# Editing a nanobody against a barstar domain protein

The target is a barstar (barnase inhibitor) domain-containing protein from Ancylobacter: MGAVCGIEKQRTASMTALIPDWTEVAAFFEPDGRLRDLYVLDAGPDGWQAVIDGLRALDPPAVFEIDGEPGLMPDRIEDVFAVWKRASPSLRWHAGNVVINLHFFRSDDIEFDIDPSDVCEPEDWQALGRFMLWLAGRAQRPVILTPENKPDDILLFCRGAGAAIEVNLTTED

The starting binder is a nanobody of 113 residues: DVQLQASGGGSVQAGGSLRLSCVASQNISRLKFMGWYRQVPGSQRERVALIPHRETFYAGSVEGRFTISRDNAKNSIYLQMNNLKPEDSAVYYCRAFRRHNYWGQGTQVTVSS

Predicted complex (target, then binder):
Amino acid sequence: MGAVCGIEKQRTASMTALIPDWTEVAAFFEPDGRLRDLYVLDAGPDGWQAVIDGLRALDPPAVFEIDGEPGLMPDRIEDVFAVWKRASPSLRWHAGNVVINLHFFRSDDIEFDIDPSDVCEPEDWQALGRFMLWLAGRAQRPVILTPENKPDDILLFCRGAGAAIEVNLTTED
Amino acid sequence: DVQLQASGGGSVQAGGSLRLSCVASQNISRLKFMGWYRQVPGSQRERVALIPHRETFYAGSVEGRFTISRDNAKNSIYLQMNNLKPEDSAVYYCRAFRRHNYWGQGTQVTVSS
């Protein structure tokens, strides 16, 4: 019964090769009462547009809300930010058991949050990792995972399309 | 589950000031954001101010007159409303977000000319 850990080494090679083992990242998801953020810094209008187009097409679909009520996401990012002038649009998506919320706080950066309590098994991490790889490809920019509201404190990063997720060894835990 | 209690509404003449308070039942440092919204009967609820950790946001119609602030020790946010105008009359609602949306009960603000 104590040998269950060895079984997880037999994951599929293509996605597993780009996503670190759960044992390498599990500490980052220890619940501490705070969220974790994903950022695409300096995405600009083109990066934002590519990301929202992708989020609209995900399976299962992302849910667009205005102040917590379901709504229709405008096609163009500039029209979403026009809504922002009077309301707070958001998107919610489920990567398996991991709930991912996207906020439209800034036009230069794209910010998501996740609850680390959703990431408690290797399969949860794999789902989140696949989202990070997908996001880096859509945005054509680095994706970083950080503690809540600390974009300078990078825990994990993906450099861009086709790149593996890496642990930031220069960050003190 | 987060419970929100808004207070501080009332009647004031144009040009006056009011300060709204919203107290949360949980540690607000653990919330993604909080904010103030307002609604006039027959209209959509509109965002007045929002305070995520990185910066504050205001509706254009209130910028320079209203200030949102946070006091983590008291689990509270505030809305300081200065130079009030009749068009600011509305029911004001507190909102918080952490994974789910939470709304407080409204507090009425009435500005007479």

Residues are numbered sequentially along each chain, not by an antibody scheme. The target site includes the aromatic residues W84, H103 and F105, a loop from G33 to L35, and acidic residues such as D37, D67, E111, D113, D115 and D118. The nanobody meets it with its three variable loops, CDR1 to CDR3, and part of its framework. Every structure and binding outcome described here is computed rather than measured.

## 1. R54L

Binder R54, in CDR2, forms a salt bridge with target D109 but lies near the positive target R106. Predicted binding with R54L holds, and the starting design stays. Leucine makes no lasting contact, so the lost attraction and the relieved repulsion may roughly cancel.

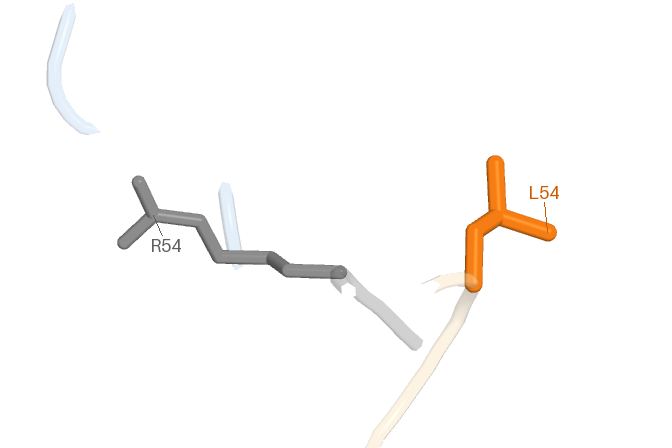
R54L with the old binder laid onto the new pose, the old side chain gray and the new one orange; target residues, blue in close-ups, are too distant to appear here. Here and below, any dashes link polar atoms that lie close in one sampled model; some don't hold up in repeat predictions, and the text doesn't count them.

## 2. L31M/R95N/F97H

In CDR1, L31 grazes target E148. In CDR3, R95 forms a salt bridge with target D67, and F97 rests against target N101 and H103. The computed verdict on L31M/R95N/F97H is improved binding, making this the best design so far.

M31 still grazes E148, N95 has no stable partner, and H97 only brushes target S90 and H103. These thinner contacts do not explain the gain, and this comparison cannot credit any single edit.

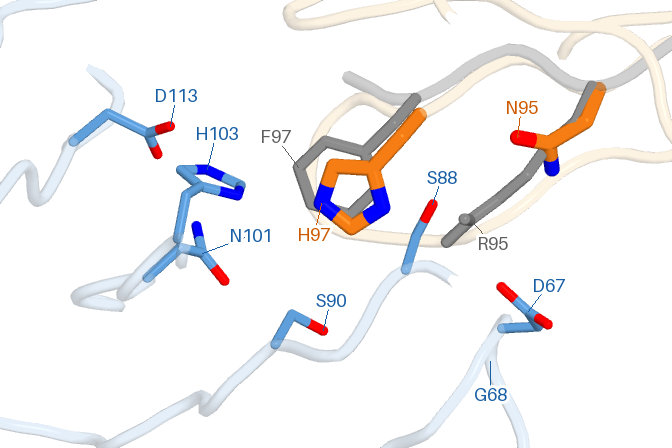
F97H and R95N near target D67, S90, N101 and H103.

## 3. R54Y

Tyrosine replaces binder R54, which pairs with target D109 close to R106. One would expect the R54Y variant to bind about as tightly as the best design so far, and it is not kept. The ring finds no regular partner, suggesting that aromatic bulk has little to offer here.

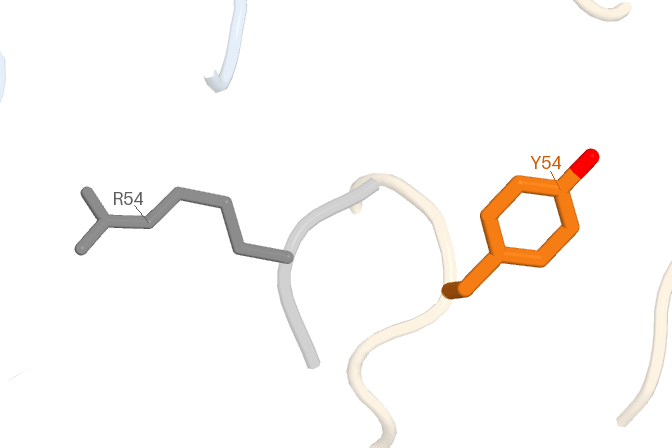
R54Y with the old binder overlaid on the new pose and no target residue near enough to draw.

## 4. L50W/P52W/E55W

In CDR2, L50 lies against target W84 and F105, P52 touches F105, and E55 pairs with target R106. After L50W/P52W/E55W, the binder is predicted to hold the target far more loosely than the best design so far does, and the edits are dropped.

No reliable binding arrangement emerges. Three tryptophans may crowd the aromatic patch, and a salt bridge is forfeited, but these effects cannot be separated.

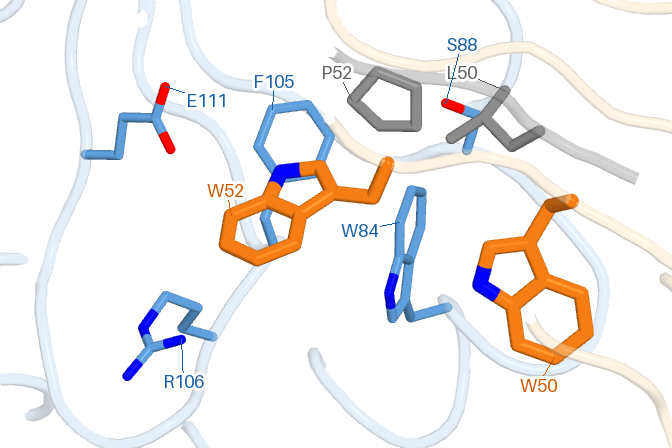
L50W and P52W near target W84, F105, R106 and E111.

## 5. R98E

R98, in CDR3, leans on target L35 and forms a salt bridge with D115. Of the best design so far and the R98E variant, the better predicted binder is by far the former, which stays. The variant cannot be placed on the target with confidence. Glutamate probably meets repulsion from the aspartate that attracts arginine.

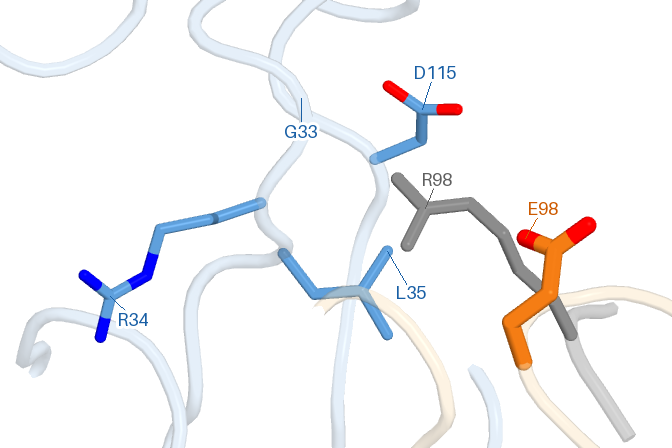
R98E near target G33, R34, L35 and D115.

## 6. F57L

F57, in CDR2, sits against target W84 and F105. Given F57L, the variant is expected to fall short of the best design so far in binding, and it is set aside. Leucine keeps W84 but loses F105, probably because the smaller side chain covers less of the hydrophobic patch.

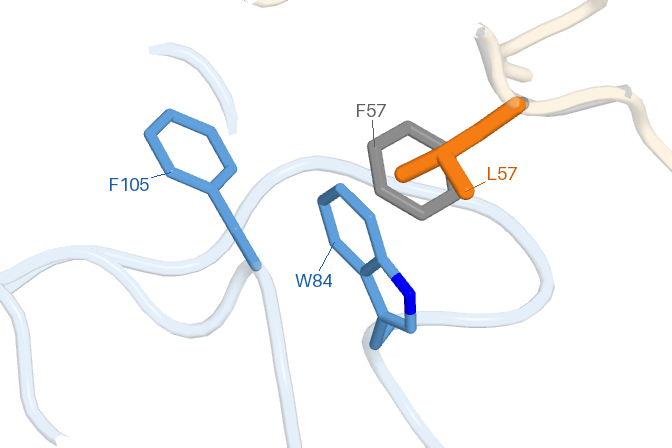
F57L beside target W84 and F105.

## 7. R30Q

R30, in CDR1, rests on target G33. Modelled binding with R30Q holds, and arginine is retained. Glutamine only skims G33, which suggests that neither the charge nor the closer packing contributes much.

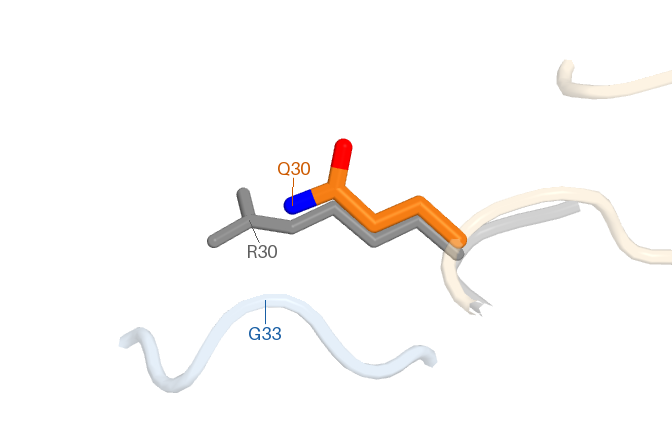
R30Q beside target G33.

## 8. R54S

A small polar serine replaces binder R54, the neighbour of target D109 and R106. The predicted verdict on R54S is essentially unchanged binding, so the edit is not carried forward. Serine has no persistent contact, and the arginine's salt bridge again appears to bring little net benefit.

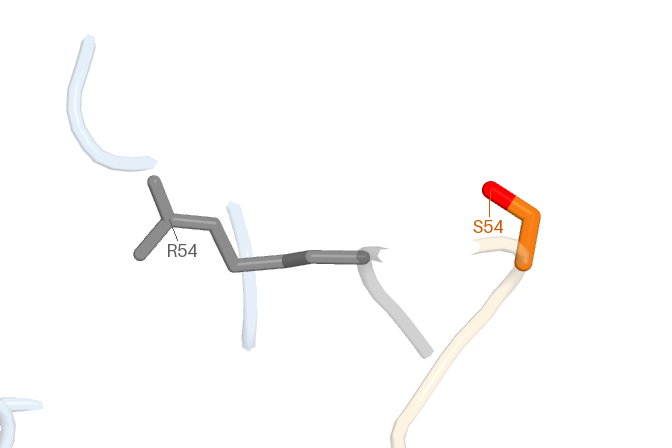
R54S with the old binder overlaid on the new pose and no target residue within drawing range.

## 9. L50N/R99F/N101L

Binder L50 touches target W84 and F105. In CDR3, R99 lies against target V99 and pairs with D115 and D118, while the binder's own N101 touches target G68. One would expect L50N/R99F/N101L to bind far more weakly than the best design so far, and it is discarded.

The complex has no dependable geometry. Putting a polar group against aromatic rings and a nonpolar ring beside acids could both be costly, though no edit can be singled out.

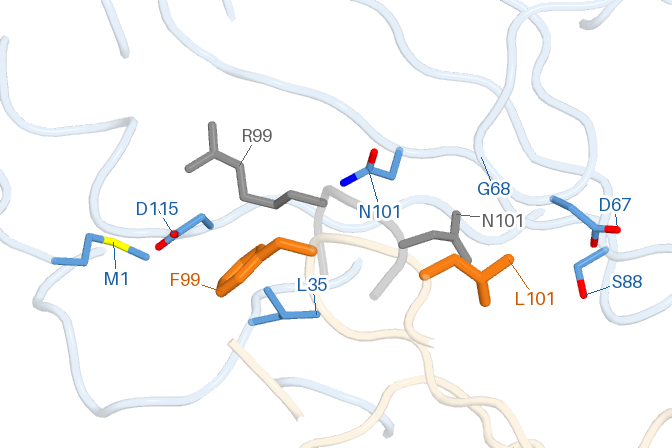
R99F and N101L near target L35, D67, G68 and D115.

## 10. R54E

This edit reverses the charge of binder R54, near target D109 and R106. After R54E, the binder is predicted to hold on about as tightly as the best design so far, which stays.

Glutamate forms no lasting contact, even with R106, and binder F57 loses its contact with target F105. Tolerance of such varied side chains suggests that position 54 is peripheral.

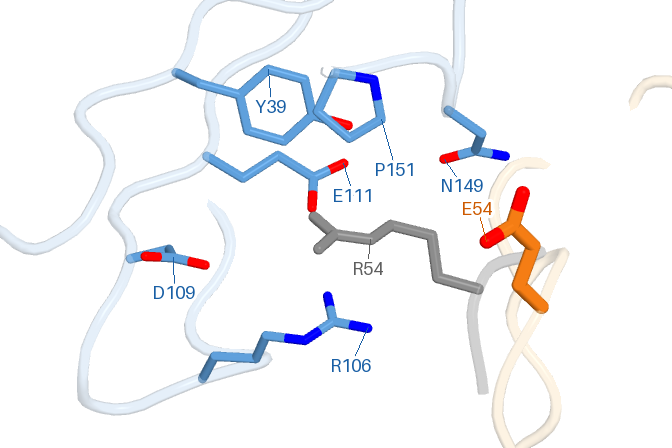
R54E near target R106, D109, E111 and N149.

## 11. R98H

Histidine replaces binder R98, which touches target L35 and pairs with D115. Of the best design so far and the R98H variant, neither is predicted to bind better, and arginine stays.

Histidine keeps the L35 contact without the salt bridge. The large penalty for R98E therefore more likely reflects the added negative charge than the missing ion pair.

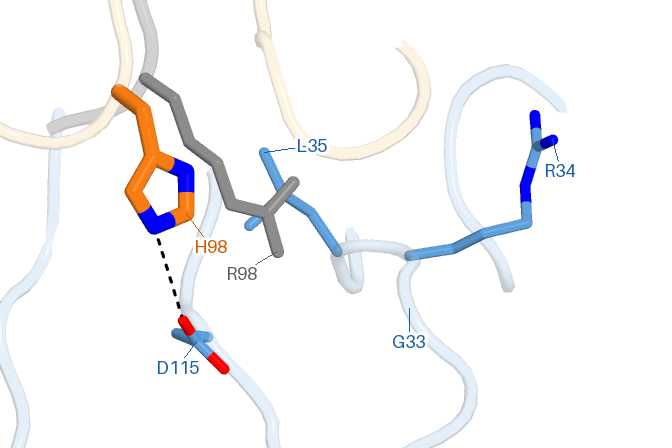
R98H near target G33, R34, L35 and D115.

## 12. F57G

Glycine removes the binder F57 ring that lies on target W84 and F105. Given F57G, the variant is expected to fall far short of the best design so far, and it is dropped.

Both contacts disappear. The predicted order, phenylalanine above leucine above glycine, fits a need for hydrophobic coverage, although glycine may also loosen the backbone.

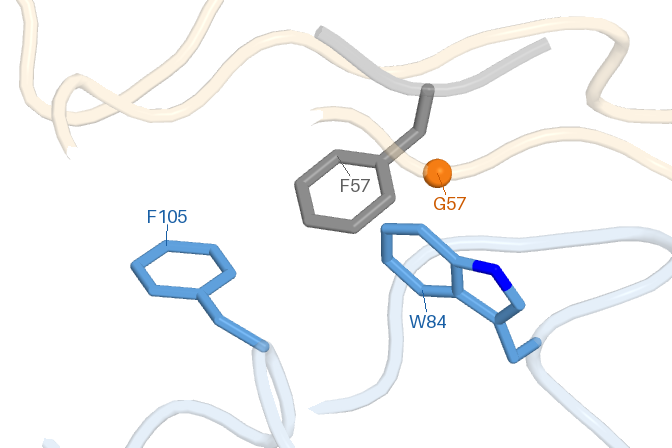
F57G beside target W84 and F105.

## 13. H97F

Binder H97 lightly touches target S90 and H103, and this edit restores the starting phenylalanine. Predicted binding with H97F improves, and this becomes the best design so far.

The ring again lies against target N101 and H103, where a larger, less polar group probably fits better. The gain in design 2 thus seems to come from L31M, R95N or both, which remain in place.

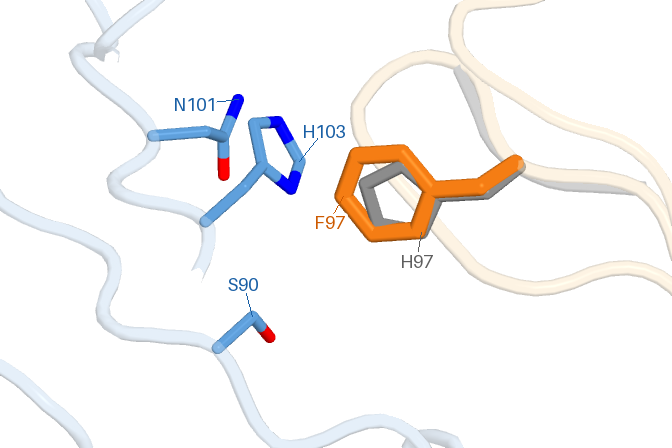
H97F near target S90, N101 and H103.

## 14. F33L

F33, in CDR1, contacts target F105. The computed verdict on F33L is greatly reduced binding, so phenylalanine stays.

Leucine touches both W84 and F105, and binder R98 and R99 gain contacts. However, binder K32 loses its packing against target L35 and H103, and framework Y37 loses its hydrogen bond to target D67. The ring may help position these other parts of the interface.

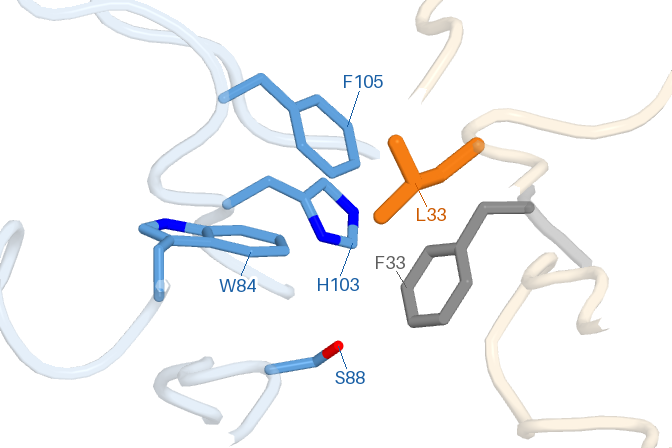
F33L near target W84, S88, H103 and F105.

## 15. L50T

Binder L50 nestles against target W84 and F105. One would expect the L50T variant to bind much more weakly than the best design so far, and it is not kept.

Threonine makes no sustained contact, and binder N101 leaves target G68, although binder R99 gains contacts. The shorter, more polar side chain probably cannot cover the aromatic patch, a problem that may also affect L50N in design 9.

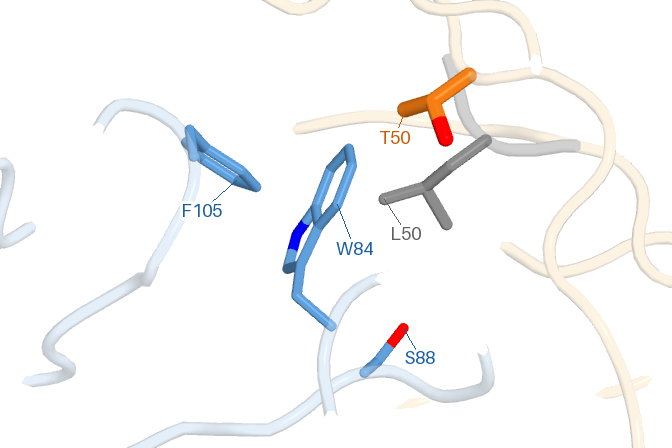
L50T near target W84, S88 and F105.

## 16. F33Q

A polar amide replaces the binder F33 ring next to target F105. After F33Q, the binder is predicted to hold on far more loosely than the best design so far does, and the edit is discarded.

Glutamine still reaches F105. Despite new contacts elsewhere, binder K32 loses target H103 and binder Y37 loses target D67. The resemblance to F33L suggests that touching F105 is not enough and that the ring's shape matters.

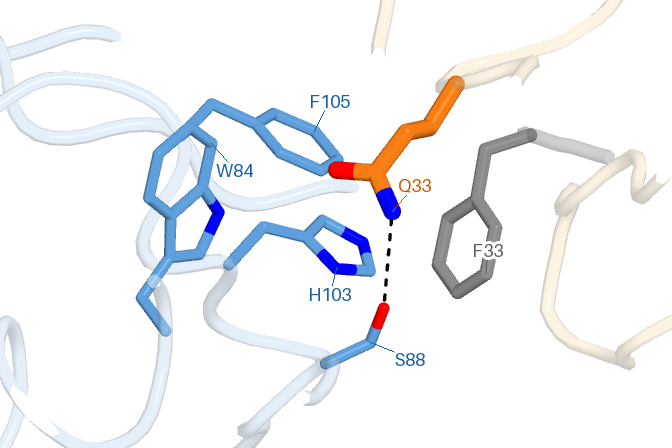
F33Q near target W84, S88, H103 and F105.

## 17. R30S/K32H/R99N

Binder R30 hydrogen bonds to the backbone of target G33. Binder K32 lies among target L35, H103 and F105, forming salt bridges with D37, E111 and D113. Binder R99 touches target V99 and pairs with D115 and D118. Given R30S/K32H/R99N, the variant is expected to fall far below the best design so far in binding, and it is dropped.

Its placement on the target is uncertain. Withdrawing positive charge from the acidic clusters is a plausible cause. The tolerance of R30Q points toward positions 32 and 99, but neither is tested alone.

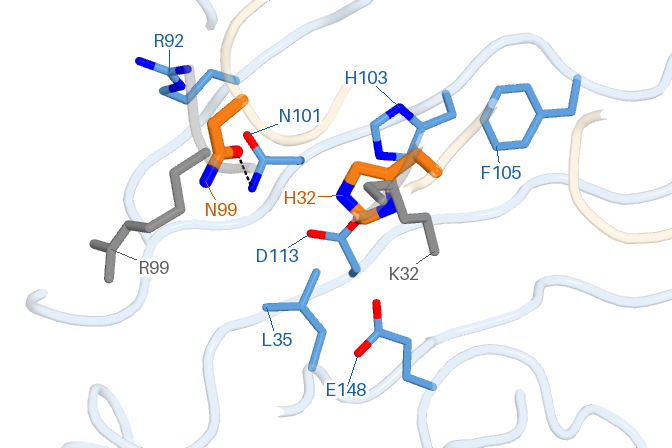
K32H and R99N near target L35, H103, F105 and D113.

## 18. P52R

P52, in CDR2, rests against target F105. Predicted binding with P52R improves, and the edit is kept.

Arginine preserves the F105 contact while adding a salt bridge to target E111 and a hydrogen bond to target N149. Binder R54 also no longer sits close to target R106. The new side chain probably suits this spot because its hydrocarbon stem covers the ring while its charged tip reaches polar partners.

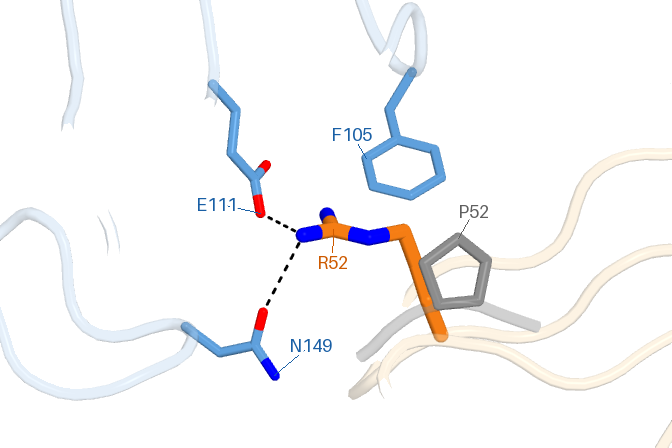
P52R near target F105, E111 and N149.

## The final design and what the target wants

The best design overall carries L31M/P52R/R95N and is predicted, with a confidently modelled interface, to bind far better than the start.

Its sequence is: DVQLQASGGGSVQAGGSLRLSCVASQNISRMKFMGWYRQVPGSQRERVALIRHRETFYAGSVEGRFTISRDNAKNSIYLQMNNLKPEDSAVYYCNAFRRHNYWGQGTQVTVSS

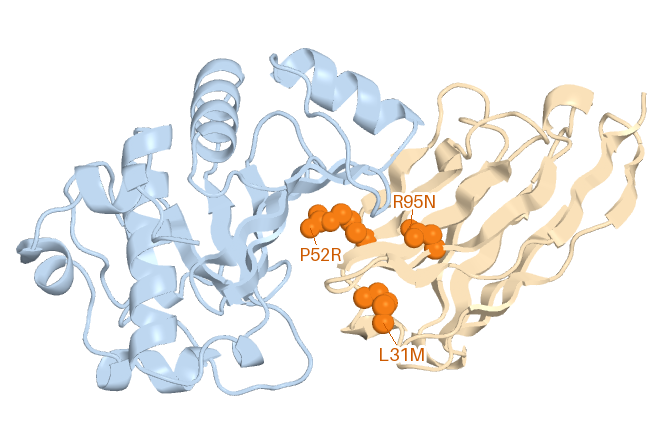
The final complex, with the target pale blue, the binder pale orange and side chains that differ from the start as orange spheres.

The predictions favor hydrophobic cover for target W84, H103 and F105, supplied by phenylalanine at binder positions 33, 57 and 97 and leucine at 50. Around this core they favor long, positive side chains that reach the target's acids. Binder R52 is the clearest case, while support for K32 and R99 comes only from their contacts and from combined edits. Framework Y37 and R47 supply hydrogen bonds but are untested, and binder M31 and N95 are supported only as a pair.

Binder position 54 tolerates varied chemistry, 30 accepts glutamine and 98 accepts histidine, so not every modelled contact is needed. The predictions argue against smaller or more polar residues in the hydrophobic core, several tryptophans at once in CDR2, a negative charge at 98, and removing the positive charges at 30, 32 and 99 together.